# Designing a Minibinder Against a Mycobacteriales Transposase Family Protein

The target is a transposase family protein from Mycobacteriales, and the binder is an 80-residue minibinder.

Target sequence: MKPTGNLVADTICRTAEIGLAITGAADAGPLTIIEATPVAVIGVCPDCGQPGKLRDHTTRQLVDLPVVGFPTRLHVKVPRFRCTAASCKRKIFQESLTCADDGSKLTYRVTRWILQRLAIDRMSVSATAKALG

Starting binder sequence: SRARIRSVQEAHRMTKRAAELMLAMPDEGPGGNRELVRFLRRTQAILAGKMEDAAEAGDRELFDLIRSYYEELEEMVEAQ

Here is the predicted structure of the unmutated complex.
């Protein structure tokens, strides 16, 4: 992997729309792997609201929309933090992503894409949201 | 219609691809492929509704296609 032209890659993949900045890419044959980081990092404990101390990173893998027709998997380097508040019971927390629910393997936009194709006969946005629940 | 068939085909292709990619990812908790099964089951529920719509419209080709996709997803769920 070679760090080149993040602006170009981010434009082609529309990753700014999902809060990610591309740091690398790989051709894995039938699959494109995109390495990315969150554009914004908040780093506050979800339980107590205090800033955490950076501890390490973990890679979160997500299925996203294809790039140039090839299936695409995101490898997002996500910071993890230690909560330092003495009265807070949380010890470690991971930065949440705006592009997917915590623990999910799918981005919101790939899920939305599938639904739109299934609902081509004009389901309303509200009815569509209910169906997904 | 041909537009509806094409849209359903595109959605199914993406659904299968997403499921395959999810299967290749490490499991991070007890219960194994719980998110994958939920994704497939929710997709099946939508397909079942579209199957009923196709039957009411008398569109046998679309009905048969959606039914076959539903069954493919069922096999994937059962393999978990």
């Amino acid at each position: 992997m070679k760090p080149t032209g993040n602006l170009v890659a981010d434009t082609i993949c529309r990753t700014a729309e999902i809060g990610l900045a591309i740091t690398g890419a790989a051709d894995a044959g039938p699959l494109t792997i995109i390495e990315a980081t969150p554009v914004a990092v908040i780093g506050v404990c979800p339980d107590c609201g205090q800033p955490g101390k950076l501890r390490d990173h973990t890679t979160r893998q997500l299925v996203d929309l294809p790039v140039v027709g090839f299936p695409t998997r995101l490898h997002v380097k996500v910071p993890r933090f230690r909560c330092t508040a003495a009265s807070c019971k949380r010890k470690i927390f991971q930065e949440s992503l705006t592009c997917a629910d915590d623990g999910s393997k799918l981005t919101y936009r790939v899920t939305r894409w599938i639904l739109q194709r299934l609902a081509i006969d004009r389901m309303s946005v509200s009815a569509t949201a209910k169906a997904l629940g | 219609s041909r537009a509806r068939i094409r849209s359903v085909q595109e959605a199914h292709r993406m659904t299968k691809r997403a499921a395959e990619l999810m299967l290749a990812m490490p499991d991070e908790g007890p219960g194994g492929n719980r998110e994958l099964v939920r994704f497939l089951r929710r997709t099946q529920a939508i397909l079942a509704g579209k199957m009923e719509d196709a039957a009411e419209a008398g569109d046998r080709e679309l009905f048969d296609l959606i039914r076959s996709y539903y069954e493919e997803l069922e096999e994937m769920v059962e393999a978990q």

Every structure described here is a computed model, and whether an edit helps or harms binding was likewise predicted by computation, not confirmed by measurement.

## 1. L21Y

Binding to the target is what is examined for the L21Y mutant, and the predicted result is a large loss relative to the working design, which stays unchanged. L21 sits on the binder's first helix, where its greasy side chain rests against the target's V63. With tyrosine there, the model no longer settles on a convincing complex. Tyrosine is bulkier and carries a polar hydroxyl, so it probably suits this small hydrophobic contact poorly.

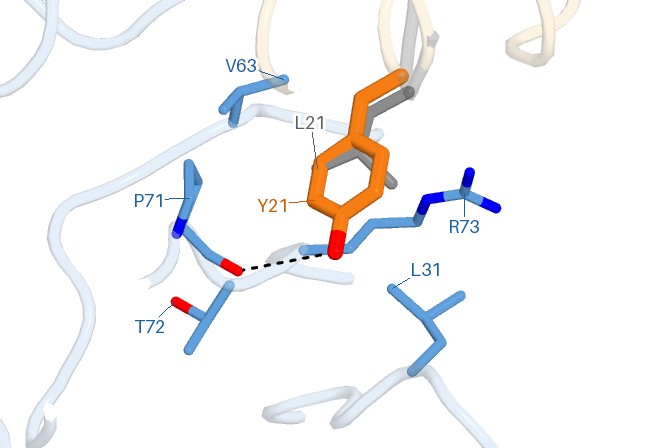
Close-up of L21Y, with the old side chain in gray, the new one in orange and the target's L31, V63, P71, T72 and R73 in blue. Throughout, dashed lines are the polar contacts of just the one model drawn; the discussion ignores those that don't recur across predictions.

## 2. T15I

The binder with T15I is predicted to underperform the working design by a wide margin, and the edit is dropped. T15 lies on the first helix and only grazes the target's I114. Isoleucine is greasier, which might seem suited to an isoleucine neighbor, yet the modelled complex loses its definition. The likely difficulty is the added bulk at a place where the smaller threonine already fits.

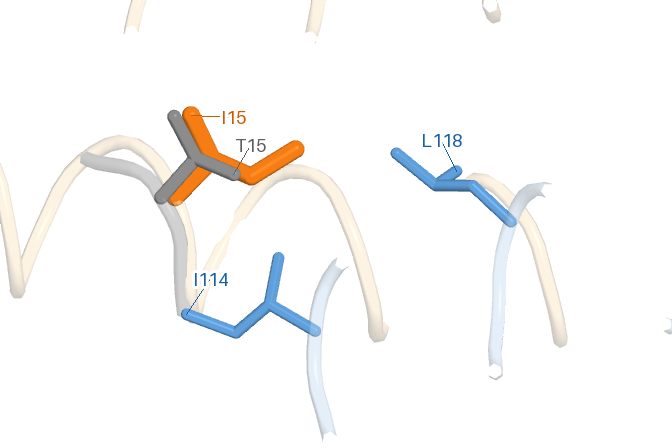
Close-up of T15I, with the target's I114 and L118.

## 3. E35Q

Against the working design, E35Q likely loses on binding, and heavily, so E35 is kept. This second-helix glutamate hydrogen-bonds to the target's S104, and its side chain also hydrogen-bonds to the backbone of K105 while lying against both residues. Glutamine has nearly the same size and can still hydrogen-bond, but no reliable placement on the target emerges. What it lacks is the negative charge, which probably matters beside the positively charged K105.

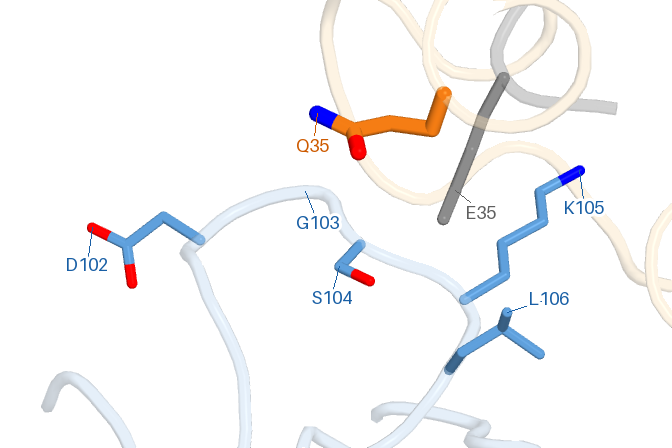
Close-up of E35Q, with the target's D102, G103, S104, K105 and L106.

## 4. M22L

Binding to the target is what is examined for the M22L mutant, and the prediction is a large loss against the working design, which keeps its methionine. M22, on the first helix, packs against the target's K105 and L106. Leucine is also hydrophobic, but the model cannot dock this mutant with any certainty. Methionine is longer and more flexible than leucine, so reach, rather than greasiness alone, may be what counts here.

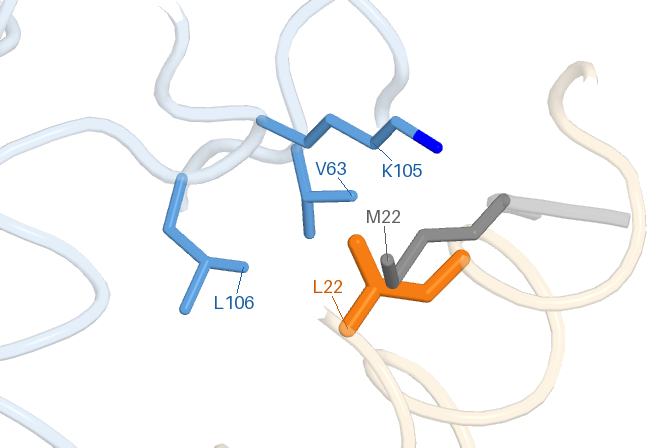
Close-up of M22L, with the target's V63, K105 and L106.

## 5. E28D

The binder with E28D is predicted to outbind the working design, and the edit is carried forward. Residue 28 is in the loop between the two helices and has no steady contact with the target, either as glutamate or as aspartate. The new model even lacks the salt bridge, a pairing of opposite charges, between the binder's neighboring D27 and the target's K105. The contacts therefore do not explain the gain.

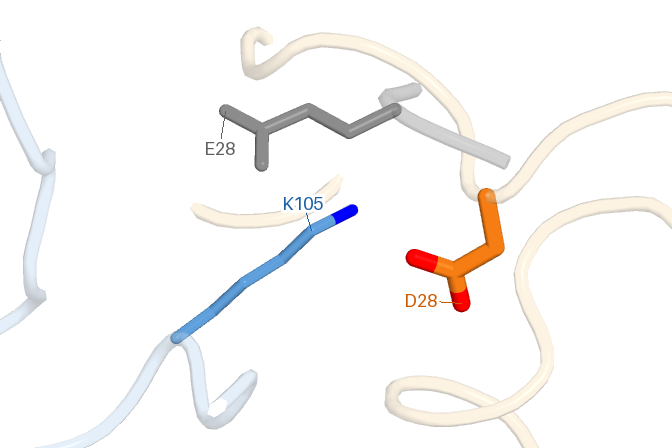
Close-up of E28D, the old binder laid onto the new pose, with the target's K105.

## 6. M14L

Against the working design, M14L likely loses on binding by a large margin, so M14 stays. This first-helix methionine packs into a cluster formed by the target's P66, V110, W113 and I114. Leucine there only skims W113, I114 and R117, and the whole binder shifts. In the shifted pose, the binder's K50 hydrogen-bonds to the backbone of L118 and packs on R122, while D53 forms a salt bridge with R122. These new contacts do not rescue the prediction. Leucine's shorter reach is a plausible cause.

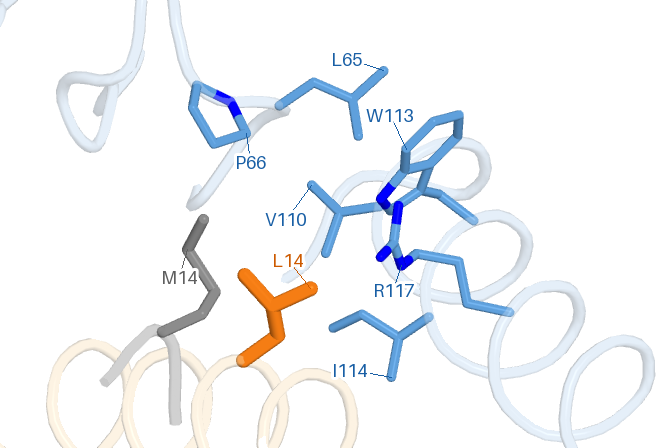
Close-up of M14L, with the target's L65, P66, V110, W113, I114 and R117.

## 7. E35D

Binding to the target is what is examined for the E35D mutant, and the predicted result is far below the working design, so the edit is rejected. E35 again starts with its hydrogen bonds to the target's S104 and to the backbone of K105. Aspartate keeps the negative charge but is one carbon shorter, and the computed complex becomes uncertain. Together with E35Q, this suggests that position 35 needs both the charge and the length of glutamate.

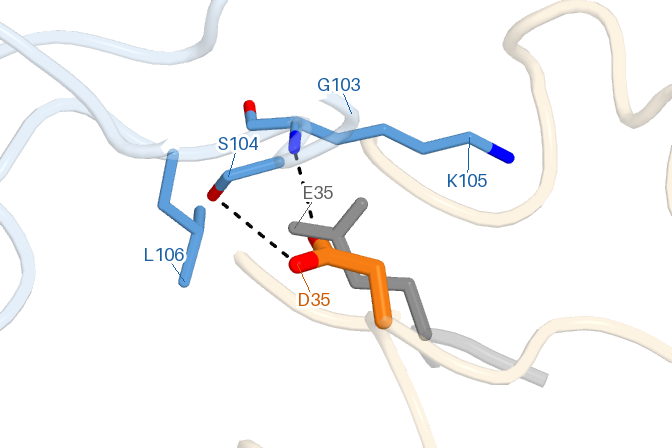
Close-up of E35D, with the target's G103, S104, K105 and L106.

## 8. F39E

The binder with F39E is predicted to underperform the working design severely, and F39 is retained. On the second helix, this phenylalanine packs against the target's L106 and I114, both hydrophobic. Glutamate in its place leaves the model without a dependable pose. A charged side chain is a poor partner for two greasy ones, which likely accounts for the loss.

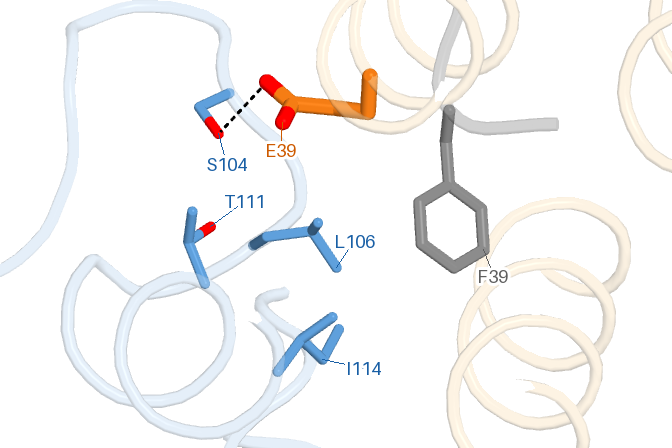
Close-up of F39E, with the target's S104, L106, T111 and I114.

## 9. R17Q

Against the working design, R17Q likely wins on binding, and by a large margin, so it joins E28D. Residue 17, on the first helix, packs on the target's P71 both before and after the edit. The listed contact therefore does not account for the gain. One possibility is charge: glutamine is neutral, and removing a positive charge from the binder may help against a target surface that presents R73, K105 and R117.

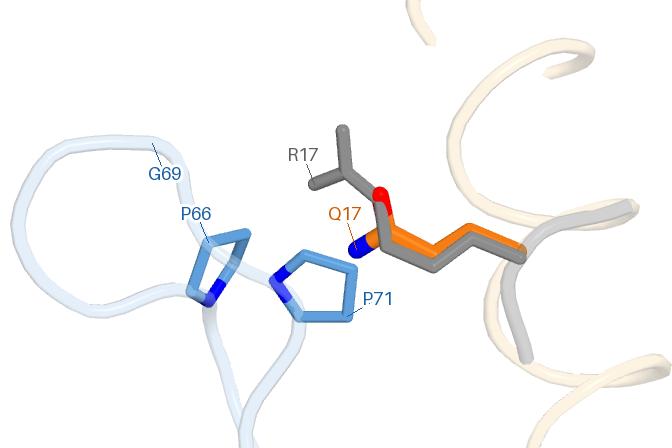
Close-up of R17Q, with the target's P66, G69 and P71.

## 10. I46G

Binding to the target is what is examined for the I46G mutant, and the prediction is a gain over the working design, which now takes up glycine. I46, on the second helix, packs on the target's L118 and L132, whereas G46 hardly reaches L118. Elsewhere, the binder's R42 now packs on T111 and L115, while M14 loses V110 and M25 loses L62 and V63. Removing a side chain that makes contacts looks costly, but the smaller residue may let its surroundings settle better.

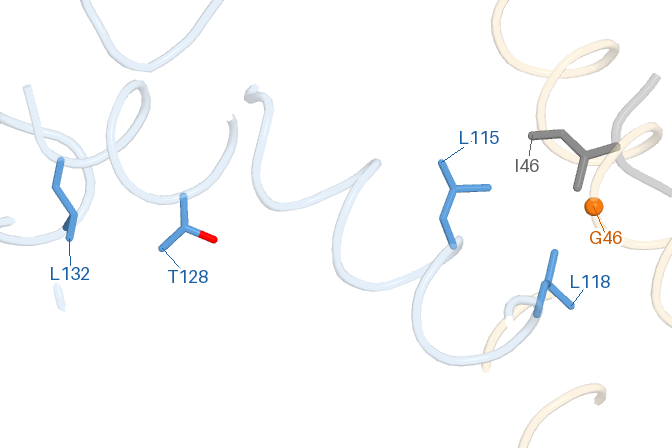
Close-up of I46G, with the target's L115, L118, T128 and L132.

## 11. T15I

The binder with T15I, now tried in the updated background, is predicted to underperform the working design, and threonine stays. This time the complex remains well defined, and I15 packs properly on the target's I114. M25 also gains L62, and T43 gains L118. Against that, E10 loses its salt bridge with R117, L21 loses P71 and R42 loses T111. The bulkier side chain may win its own contact at the expense of its neighbors.

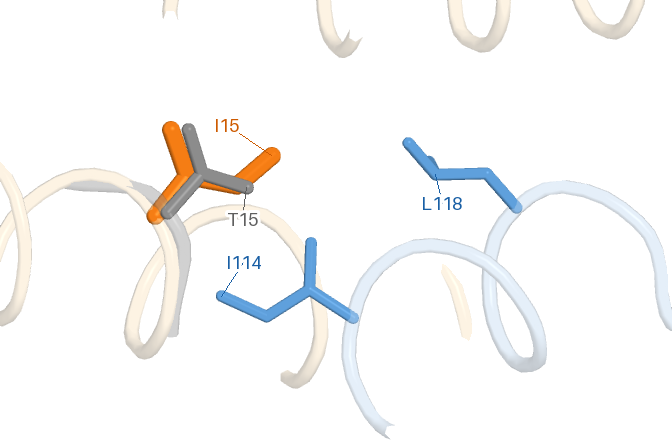
Close-up of T15I in the updated background, with the target's I114 and L118.

## 12. G46Y

Against the working design, G46Y likely loses on binding, so G46 is kept. Tyrosine packs on the target's L115 and L118, far more contact than glycine makes. M25 gains L62 and V63, and N33 gains a hydrogen bond to K105. Yet E35 loses its hydrogen bonds to S104 and to the backbone of K105, along with its packing on S104. A large side chain at position 46 may disturb the fit of the second helix.

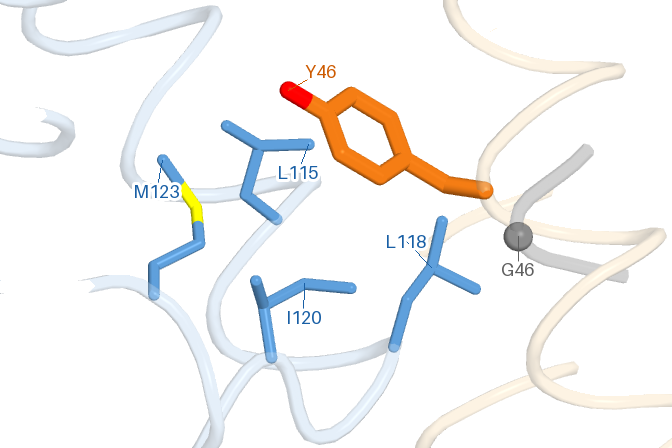
Close-up of G46Y, with the target's L115, L118, I120 and M123.

## 13. Q17I

Binding to the target is what is examined for the Q17I mutant, and the predicted result is parity with the working design, which keeps Q17. Isoleucine packs on the target's P71 just as glutamine does. Extra contacts appear elsewhere: M14 with V110, M25 with L62, and a salt bridge between D53 and R122. They bring no clear predicted advantage. Both side chains are neutral, which fits the idea that losing arginine's charge was the useful step.

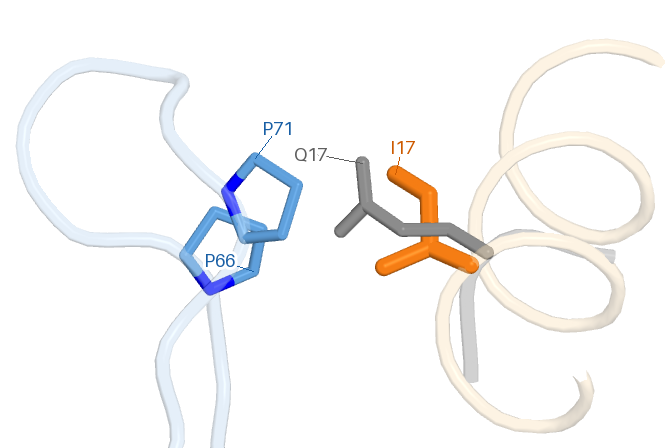
Close-up of Q17I, with the target's P66 and P71.

## 14. V8L

The binder with V8L is predicted to underperform the working design, and the edit is not adopted. V8, near the start of the first helix, only brushes the target's L118, and leucine does no more. M25 gains L62 and V63, and T43 gains L118, but E10 loses its salt bridge with R117 and R42 loses T111. The extra bulk buys no better local contact, and the lost charge pairing may contribute to the decline.

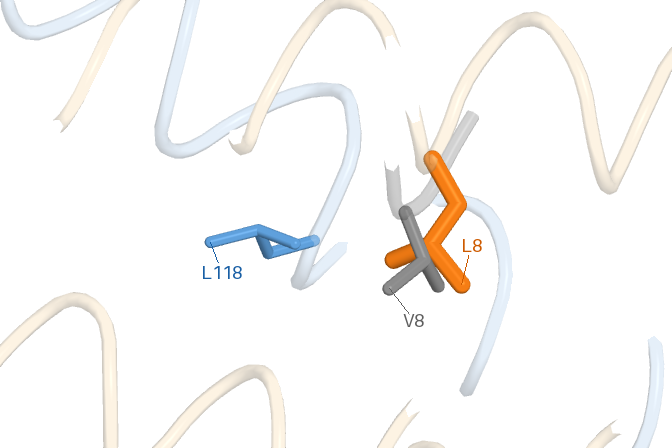
Close-up of V8L, with the target's L118.

## 15. E35F

Against the working design, E35F likely loses on binding by a wide margin, and glutamate remains. Phenylalanine packs on the target's L106, but the hydrogen bonds to S104 and to the backbone of K105 are gone. The pose shifts as well, and R42 loses T111 while L47 loses L118. An aromatic ring can supply neither the charge nor the hydrogen bonds of glutamate, so one greasy contact is probably a poor exchange.

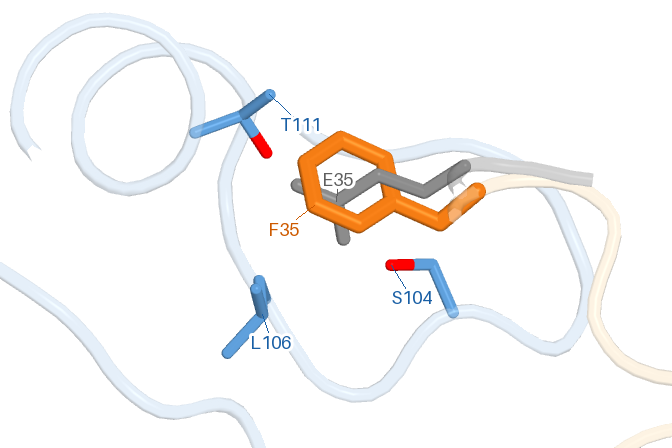
Close-up of E35F, the old binder laid onto the new pose, with the target's S104, L106 and T111.

## 16. Q17V

Binding to the target is what is examined for the Q17V mutant, and the prediction is a tie with the working design, so Q17 stays. Valine keeps the packing on the target's P71. M25 gains L62 and V63, while R42 loses T111. Glutamine, isoleucine and valine thus come out about level, as expected if the main requirement here is a neutral side chain.

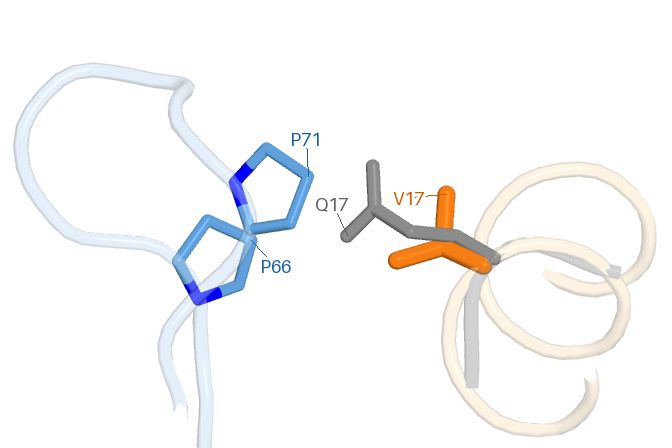
Close-up of Q17V, with the target's P66 and P71.

## The best design

The overall best is the starting binder with E28D/R17Q/I46G, predicted to bind far better than the start.

Final binder sequence: SRARIRSVQEAHRMTKQAAELMLAMPDDGPGGNRELVRFLRRTQAGLAGKMEDAAEAGDRELFDLIRSYYEELEEMVEAQ

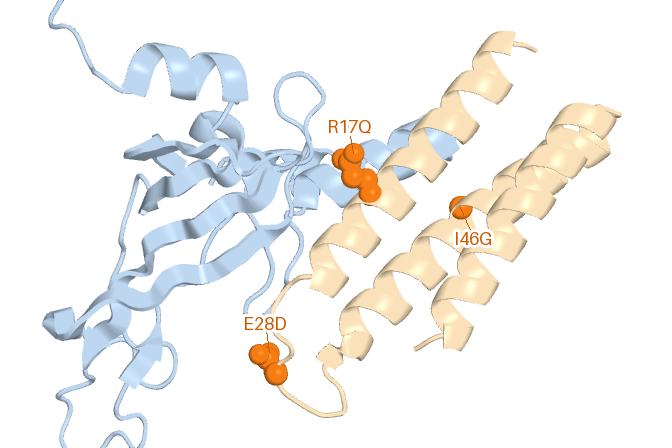
The whole final complex, with the target in pale blue, the binder in pale orange and the side chains that differ from the start as orange spheres.

## What this target wants from a binder

The predictions favor a binder that meets two kinds of surface at once. Around the target's S104 and K105, they favor negative charge and hydrogen bonding. Glutamate at 35 is the clearest case, since glutamine, aspartate and phenylalanine all fare far worse. D27 also pairs with K105 in the final model, and E10 with R117, though neither was varied directly.

Along the hydrophobic patches, the predictions favor side chains of a particular shape. Methionine at 14 and 22 does far better than leucine, leucine at 21 far better than tyrosine, and phenylalanine at 39 far better than glutamate. Each rests on a single substitution.

At the edges, restraint is favored. Position 17 looks best without arginine, while the choice among glutamine, isoleucine and valine hardly matters. Position 46 favors glycine over isoleucine or tyrosine, and positions 8 and 15 favor their original, smaller residues. The benefit of aspartate at 28 remains unexplained.

What to avoid is added bulk that gains one contact while unsettling others, and any change that strips E35 of its charge or its length.